The target was a histone deacetylase from Actinomycetes.

Target sequence: MNDMRRIVNYPTGQQKPQTTPRPQPLVEAAGGRGLVWYAAYGSNMHADRLAYYIAGGRPPGGARTYPGCRNDRLPERAVPVMLPGLLYFALESLVWTGGIGFYDPEQDGEMPARAYLVTTEQFSDIAAQEMNQEPGADLDLAKVLATGRDQLGPGRYETLVCPGAIDNIPVLTFTAPWRLPDADLNAPSAAYLRSFAFGLAEAHGWSLAQAADYLATRPGAARHWTAAAALEALHETAQPHRTHPARTRNHPDETR

Starting binder sequence: ELNKDEEIELVKVLVKLYKYAEENPSTYEDLKKFVDKFDLSPEVRKFLKEILFELKDFSKEEILFALFSILFDFEKEINKKF

A model of the two together, with the target as the first chain:
């Protein structure tokens, strides 16, 4: 059993979102010589999470052993990016409770993400693992590169989208087969919002206030969360040490 | 090899453990004591103690990330399996 703790560090973006790269329309020969930017907008904004998809192994405490990519070399480059469109929250998570994040590139707005420079082979193997399939088969990217979208299956993250290119290398990510107007919107839990806030801090250097303002205004979140309420919830997770052990949220015997 | 009910039981405890770890100084010994207070089925208790033992040398920040990662992986497994 390979129980490797993976620690991967990339430069953090600064708090200057207007200078963050934005995809440009694809140009001739934009295929990047077999390279793509894999843009993560959720848990894979954490480089340590992505490293299991690429290098393989079992995260500490985890039940899953990731097969990894055929080419297991970790990306040399990861950059913060701003994608056109919107993050929204929909469906219901049995673990986190509440809505989970999806990307609609056809809406007005911007979505912060972290783009990893990978080969098309690596992207295919990441996609397979994200879809709970065995890696080893190359995706045919022609349709998504030509049209910006390719639904590979009916699953909630089985539609490829390409919002453009950075340095003439296409940007690819995964989302739902439906679009925002057809989504079953649902508010995310505080715990789920915290996962995005940590990713935004790692990738973009965002403060909790910036994350709260952004997350609270996303479709699905805005009916339940204000920026102030989200900031309060996120602030509690930013404290690595508490000096008040008698707090009510400290319920050691909450088994059921 | 947990069955469906046992996986749900484990997930519920892991969510509580994650919240506890966010709010407290979180050494391995503190997490063990917290878990010992739960009335768990024997299979779930064994599995949970194995998870905690893998985290025994981690800092608080590493423990929080590990617990987050475990819960995210269960999210994927539960939605595919059940």
């Amino acid at each position: 059993m390979n129980d490797m703790r993976r620690i991967v560090n990339y430069p953090t973006g600064q708090q200057k979102p207007q200078t963050t790269p934005r995809p440009q329309p694809l140009v001739e020969a934009a295929g990047g010589r077999g390279l793509v930017w894999y843009a993560a907008y959720g848990s894979n904004m954490h480089a340590d999470r992505l490293a299991y998809y690429i290098a393989g192994g079992r995260p500490p405490g985890g039940a899953r052993t990731y097969p990894g990519c055929r080419n297991d070399r970790l990306p040399e480059r990861a950059v913060p990016v701003m994608l056109p469109g919107l993050l929204y929250f929909a469906l219901e998570s049995l673990v986190w409770t509440g809505g989970i994040g999806f990307y609609d590139p056809e809406q007005d707005g911007e979505m912060p993400a972290r783009a990893y420079l990978v080969t098309t082979e690596q992207f295919s193997d990441i996609a397979a693992q994200e879809m709970n399939q065995e890696p080893g088969a190359d995706l045919d990217l022609a349709k998504v590169l030509a049209t910006g979208r390719d639904q590979l299956g009916p699953g909630r993250y089985e539609t490829l989208v390409c919002p453009g290119a950075i340095d003439n290398i296409p940007v690819l990510t995964f989302t739902a087969p439906w679009r925002l107007p057809d989504a079953d919107l649902n508010a995310p839990s505080a715990a789920y919002l915290r996962s995005f806030a940590f990713g935004l801090a790692e990738a973009h250097g965002w403060s909790l206030a910036q994350a709260a303002d952004y997350l609270a205004t996303r479709p699905g979140a805005a009916r339940h969360w204000t920026a102030a309420a989200a900031l309060e919830a996120l602030h509690e997770t930013a404290q690595p040490h508490r000096t008040h052990p008698a707090r009510t949220r400290n319920h050691p015997d909450e088994t059921r | 090899e947990l069955n469906k009910d046992e996986e749900i039981e484990l997930v519920k405890v892991l969510v509580k453990l994650y919240k506890y770890a966010e709010e407290n100084p979180s050494t391995y010994e503190d997490l063990k004591k917290f878990v010992d207070k739960f009335d768990l089925s024997p299979e779930v208790r064994k599995f949970l103690k194995e998870i905690l033992f893998e985290l025994k040398d981690f800092s608080k920040e590493e423990i929080l990330f590990a617990l987050f990662s475990i819960l995210f992986d269960f999210e994927k497994e539960i939605n595919k399996k059940f």

All structures and binding outcomes described here were predicted by computation, and none was measured in an experiment.

## Mutant 1: Glu22Asp and Glu75Tyr

With Glu22Asp and Glu75Tyr, the binder was far less likely to bind, by the model, and the starting design remained the current lead. Glu22, in the binder's first helix, had formed a salt bridge with target Arg194. Glu75, in helix 4, had paired with target Arg156, hydrogen-bonded to Ser93 and rested against Val95 and Trp96. The mutant could not be placed reliably on the target. Shortening one acid and replacing the other with a bulky ring may have disturbed both anchors, but neither change could be blamed individually.

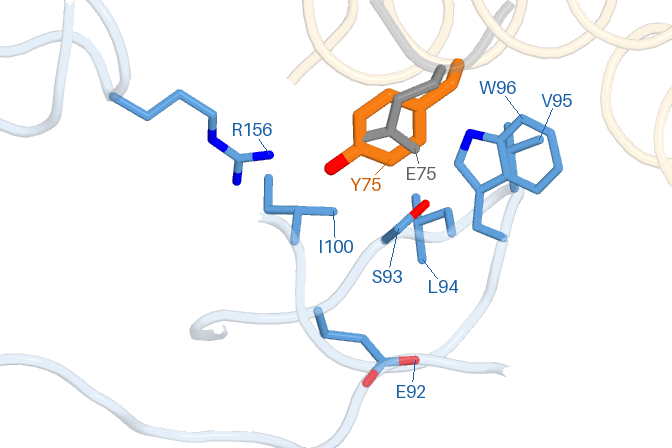
Glu75Tyr is overlaid on the earlier pose near target Ser93, Val95, Trp96 and Arg156, with the old side chain gray, the new one orange and target residues blue. Only one of the repeated predictions is pictured each time, with dashes for its possible hydrogen bonds; the description keeps to bonds found in a majority of the models.

## Mutant 2: Glu22Trp

Glu22Trp was expected to enhance affinity greatly and became the current lead. The tryptophan gave up the salt bridge but still lay against target Arg194, reached Phe198, Leu234 and Glu236, and hydrogen-bonded to the Leu234 backbone. The binder shifted, bringing its Leu64 onto target Phe198 and its Phe68 and Ser69 into new contacts with Arg49. Covering this partly hydrophobic patch with a large ring was probably worth more than the charge pair.

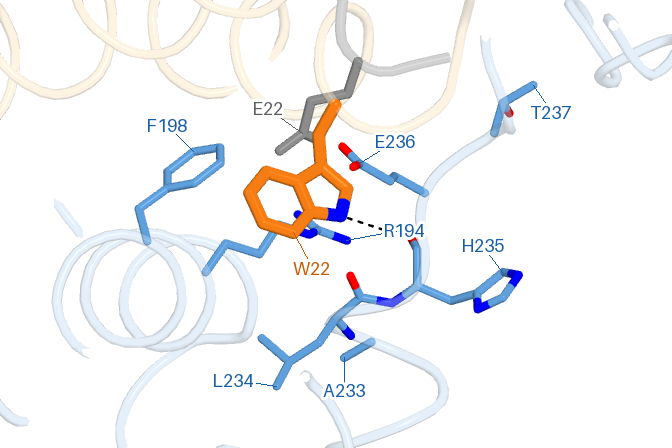
Glu22Trp is shown with target Arg194, Phe198, Leu234 and Glu236.

## Mutant 3: Glu61Lys and Ser69Glu

The modelled interface deteriorated sharply with Glu61Lys and Ser69Glu, both in helix 4. Position 61 had no stable target contact before or after. Ser69 had hydrogen-bonded to target Arg49, and glutamate formed a salt bridge there instead. However, the binder moved, its Phe65 and Phe68 both left Arg49, and Phe68 also left His46. The longer side chain may have displaced this aromatic packing, although the charge reversal at 61 could have contributed.

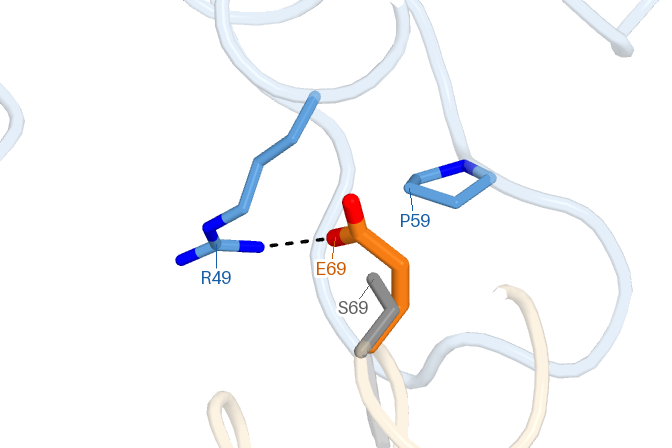
Ser69Glu is shown beside target Arg49 and Pro59.

## Mutant 4: Pro25Asn

Pro25Asn made binding more likely, by the model, and this mutant took over as the current lead. The proline, in the loop after helix 1, had touched target Pro245, whereas asparagine found no lasting partner. Elsewhere, binder Asp73 gained contact with target Arg64 and Phe74 with Ala63, while Ser69 lost a backbone hydrogen bond to Arg49. The local contacts did not explain the gain; a more flexible loop may have let the helices settle better.

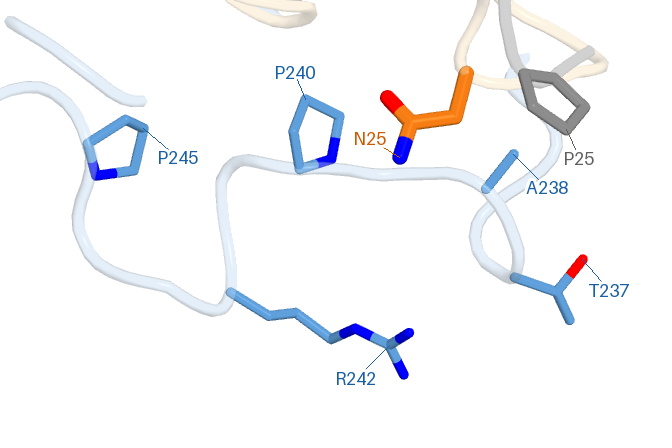
Pro25Asn is shown near target Pro240, Arg242 and Pro245.

## Mutant 5: Glu54Asp and Glu61Asp

Together, Glu54Asp and Glu61Asp were expected to reduce affinity. At position 54, in helix 3, aspartate kept the salt bridge to target Arg58 and the hydrogen bond to the Gly61 backbone. Binder position 61 lost only a marginal contact with target Pro245. Farther away, binder Phe68 left target Ser43 and Asp73 left Arg64. The shorter acids may have altered how the binder sat, but this mutant could not separate their effects.

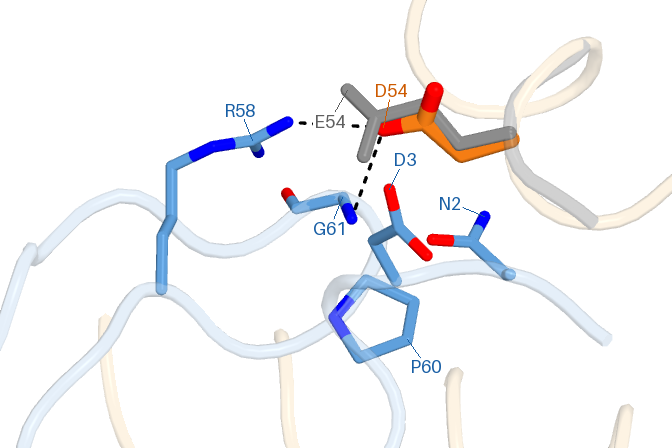
Glu54Asp is shown with target Arg58, Pro60 and Gly61.

## Mutant 6: Ser69Phe

Ser69Phe caused a large deterioration in the modelled interface. The ring lay against target Arg49 but could not make serine's hydrogen bond. Binder Phe65 lost its own contact with Arg49, and Asp73 came away from target Arg64. Since glutamate at 69 had also coincided with Phe65 leaving Arg49, the site appeared to suit a small, neutral hydrogen-bonding residue.

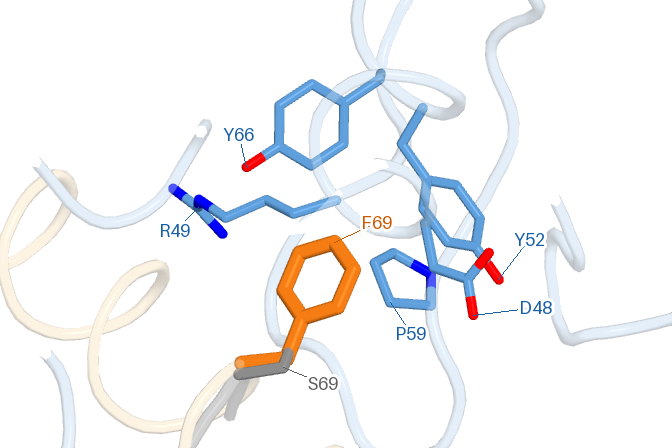
Ser69Phe is shown among target Asp48, Arg49, Tyr52 and Tyr66.

## Mutant 7: Leu64Ile

Predicted affinity was essentially unchanged by Leu64Ile, so the current lead stood. Both side chains packed from helix 4 against target Phe198, which apparently accepted either aliphatic shape. Binder Tyr18 lost contact with Phe198, and Phe68 with target Ser43, at no evident cost.

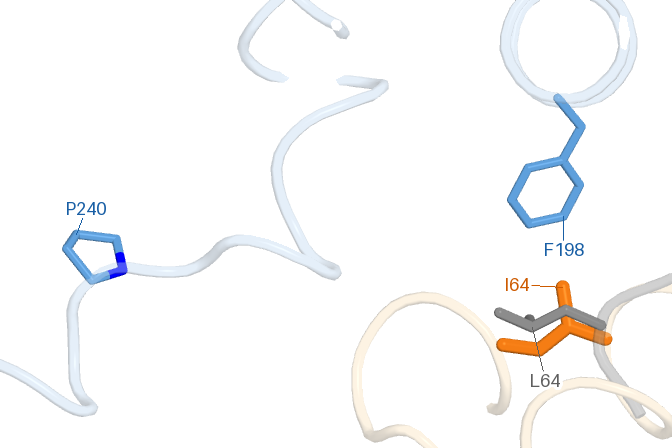
Leu64Ile is shown next to target Phe198 and Pro240.

## Mutant 8: Glu54Asp

On its own, Glu54Asp left the binder less likely to bind, by the model. Aspartate again preserved the bonds to target Arg58 and Gly61, and it added packing against Pro60 and Gly61. Yet binder Trp22 lost its hydrogen bond to target Leu234, and the Tyr18 and Phe68 contacts lost in mutant 7 disappeared here too. Reaching the same partners with a shorter side chain may have pulled the binder out of position, which would also fit mutant 5.

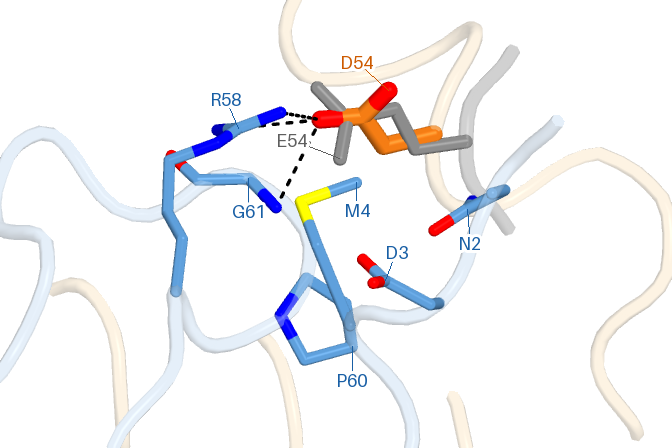
Glu54Asp is shown alongside target Arg58, Pro60 and Gly61.

## Mutant 9: Lys80Arg

Lys80Arg left the modelled interface about as good as before and was not adopted. Near the end of helix 4, either long, basic side chain rested on target Asn132. Binder Phe68 again lost target Ser43, suggesting that this contact mattered little.

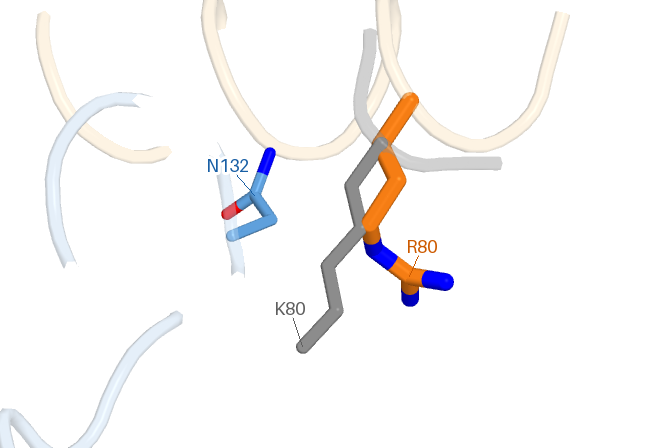
Lys80Arg is shown with target Asn132.

## Mutant 10: Phe65Ala

A reduction in affinity was expected from Phe65Ala. The phenylalanine had extended from helix 4 across target His46, Asp48 and Arg49, while alanine reached none of them and only grazed Phe198. Binder Phe68 picked up target Trp96, but Tyr18 lost Phe198 and Asp73 lost Arg64. The ring's broad contact was probably useful even though its partners were polar.

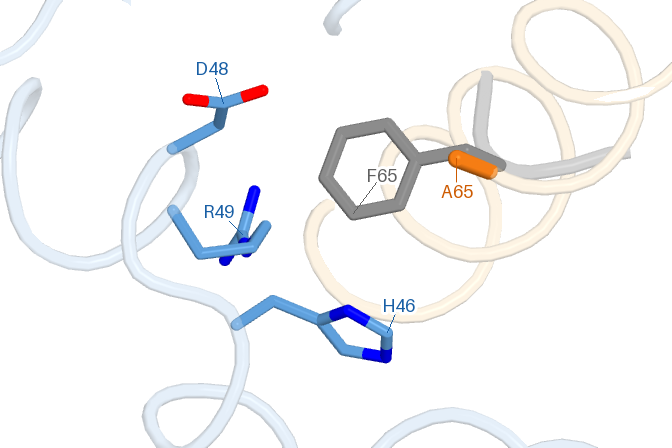
Phe65Ala is shown facing target His46, Asp48 and Arg49.

## Mutant 11: Phe58Tyr

The modelled interface deteriorated with Phe58Tyr, in the loop before helix 4. Both rings lay against target Arg5 and Pro60, and the only contact lost was the apparently dispensable one between binder Phe68 and target Ser43. The contacts therefore offered little explanation, though the added hydroxyl gained no hydrogen bond to the target and may have been costly to bury.

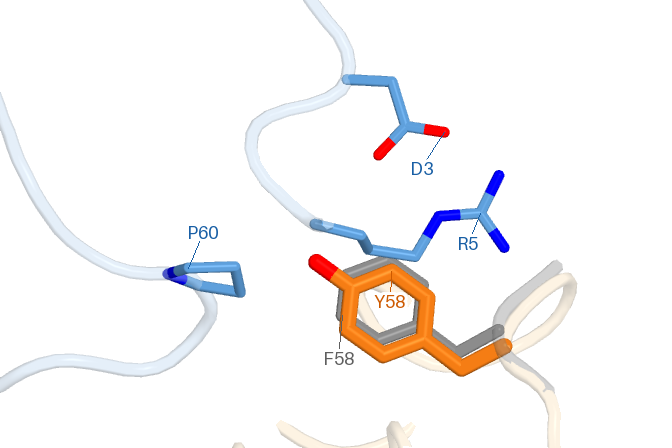
Phe58Tyr is shown with target Asp3, Arg5 and Pro60.

## Mutant 12: Phe68Ile and Lys80Arg

Combining Phe68Ile with Lys80Arg was expected to enhance affinity, and both were carried into the current lead. In helix 4, Phe68 had touched target Ser43, His46 and Ser195; isoleucine kept Ser195 and exchanged the others for Phe198. Binder Tyr18 left Phe198 and gained a hydrogen bond to the target Ala191 backbone, while Ser69 recovered its backbone hydrogen bond to Arg49. Arg80 stayed on target Asn132. Because Lys80Arg alone had been neutral, the gain probably came from isoleucine, whose compact shape may have fitted better beside Phe198.

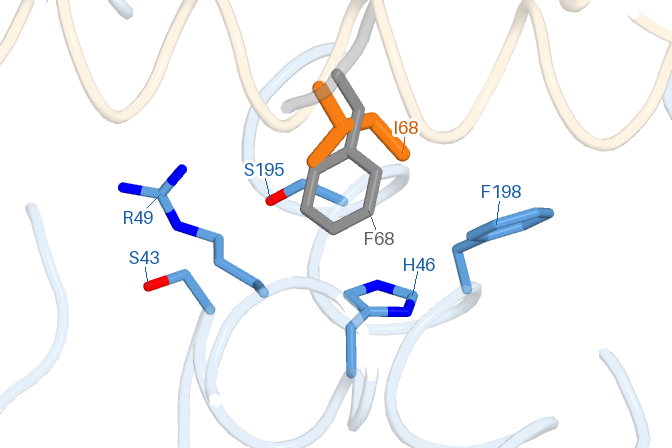
Phe68Ile is shown among target Ser43, His46, Ser195 and Phe198.

## Mutant 13: Phe58Arg and Ser69Asp

By the model, binding became much less likely with Phe58Arg and Ser69Asp. Arg58 of the binder kept phenylalanine's contact with target Pro60, and Asp69 replaced serine's hydrogen bonds to Arg49 with a salt bridge. The binder shifted, and its Phe65 lost both target Asp48 and Arg49. Either change could have been responsible, but every replacement of Ser69 had now coincided with Phe65 leaving Arg49.

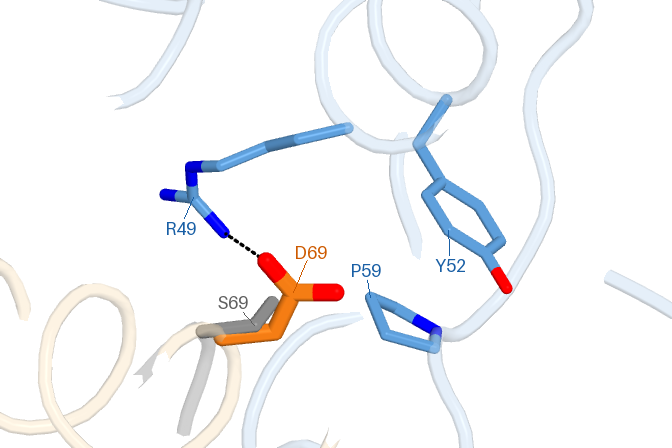
Ser69Asp is shown near target Arg49, Tyr52 and Pro59.

## Mutant 14: Tyr18Phe

The modelled interface improved with Tyr18Phe, making this mutant the current lead. The helix 1 ring stayed against target Trp96, Ala191 and Arg194, but the hydrogen bonds to the backbone of Ala191 and Ser195 were gone. No new contact explained the gain. Those bonds may not have repaid the cost of removing water from the hydroxyl.

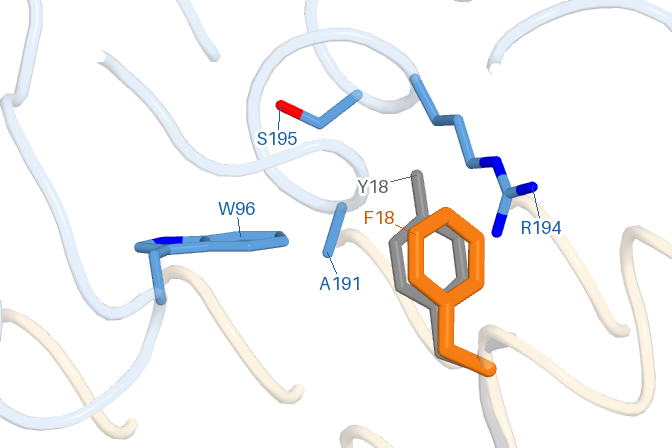
Tyr18Phe is shown with target Trp96, Ala191, Arg194 and Ser195.

## Mutant 15: Leu10Lys

Leu10Lys was expected to reduce affinity severely and was discarded. Leu10, in helix 1, had made no stable contact with the target, yet the mutant had no reliable bound pose. The leucine may have supported the binder's own hydrophobic core, where a charge would be disruptive.

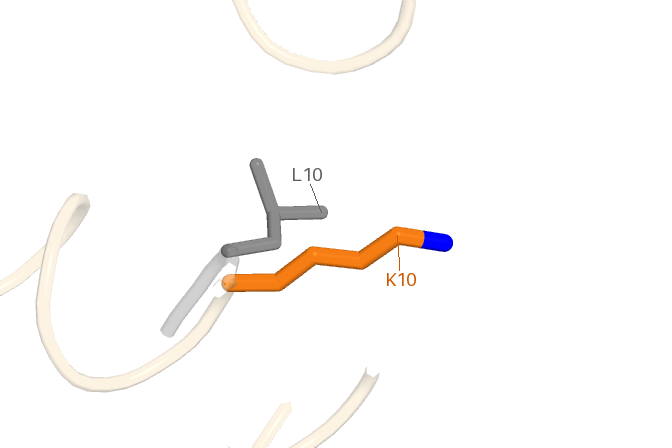
Leu10Lys is overlaid on the earlier pose, with no target residue close enough to be drawn.

## The final design

The best design was mutant 14, carrying Tyr18Phe, Glu22Trp, Pro25Asn, Phe68Ile and Lys80Arg. Its interface was modelled with confidence, and it was far more likely to bind than the starting design, by the model.

Final binder sequence: ELNKDEEIELVKVLVKLFKYAWENNSTYEDLKKFVDKFDLSPEVRKFLKEILFELKDFSKEEILFALISILFDFEKEINRKF

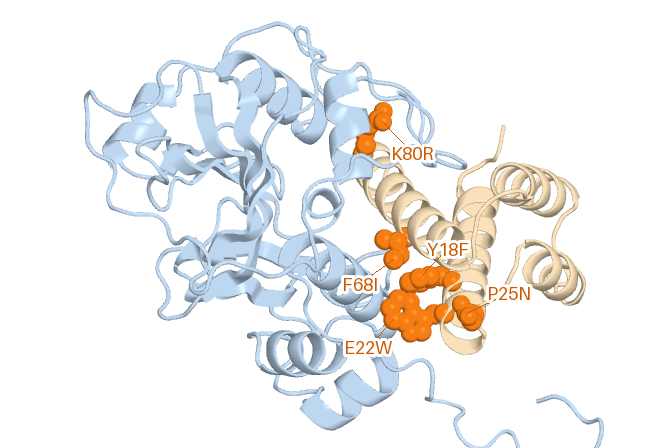
The final complex is shown with the target pale blue, the binder pale orange and the side chains that differ from the start as orange spheres.

## What the target wanted

The predictions favored hydrophobic coverage around target Arg194 and Phe198. Tryptophan at binder position 22 gave the largest gain, supported by phenylalanine at 18, isoleucine at 68 and either leucine or isoleucine at 64. At target Arg49, they favored an aromatic ring at binder 65 beside a small serine at 69. The target loop from Arg58 to Gly61 was best matched by glutamate at binder 54 and phenylalanine at 58. Asparagine was preferred to proline at 25, while lysine and arginine served about equally at 80.

Helix 4 also supplied contacts that were never tested individually. Binder Leu71, Phe72 and Ile78 packed around target Leu94, Val95 and Trp96, and binder Asp73, Glu75 and Lys76 formed salt bridges with target Arg49, Arg156 and Glu130, respectively.

The predictions argued against bulk at 69, shortening 54 or 65, adding a hydroxyl to the rings at 18 or 58, and placing lysine at 10. Acids at 69 fared badly too, though only tested alongside other changes. An extra salt bridge or hydrogen bond was no guarantee of better predicted binding, especially when neighboring packing was lost.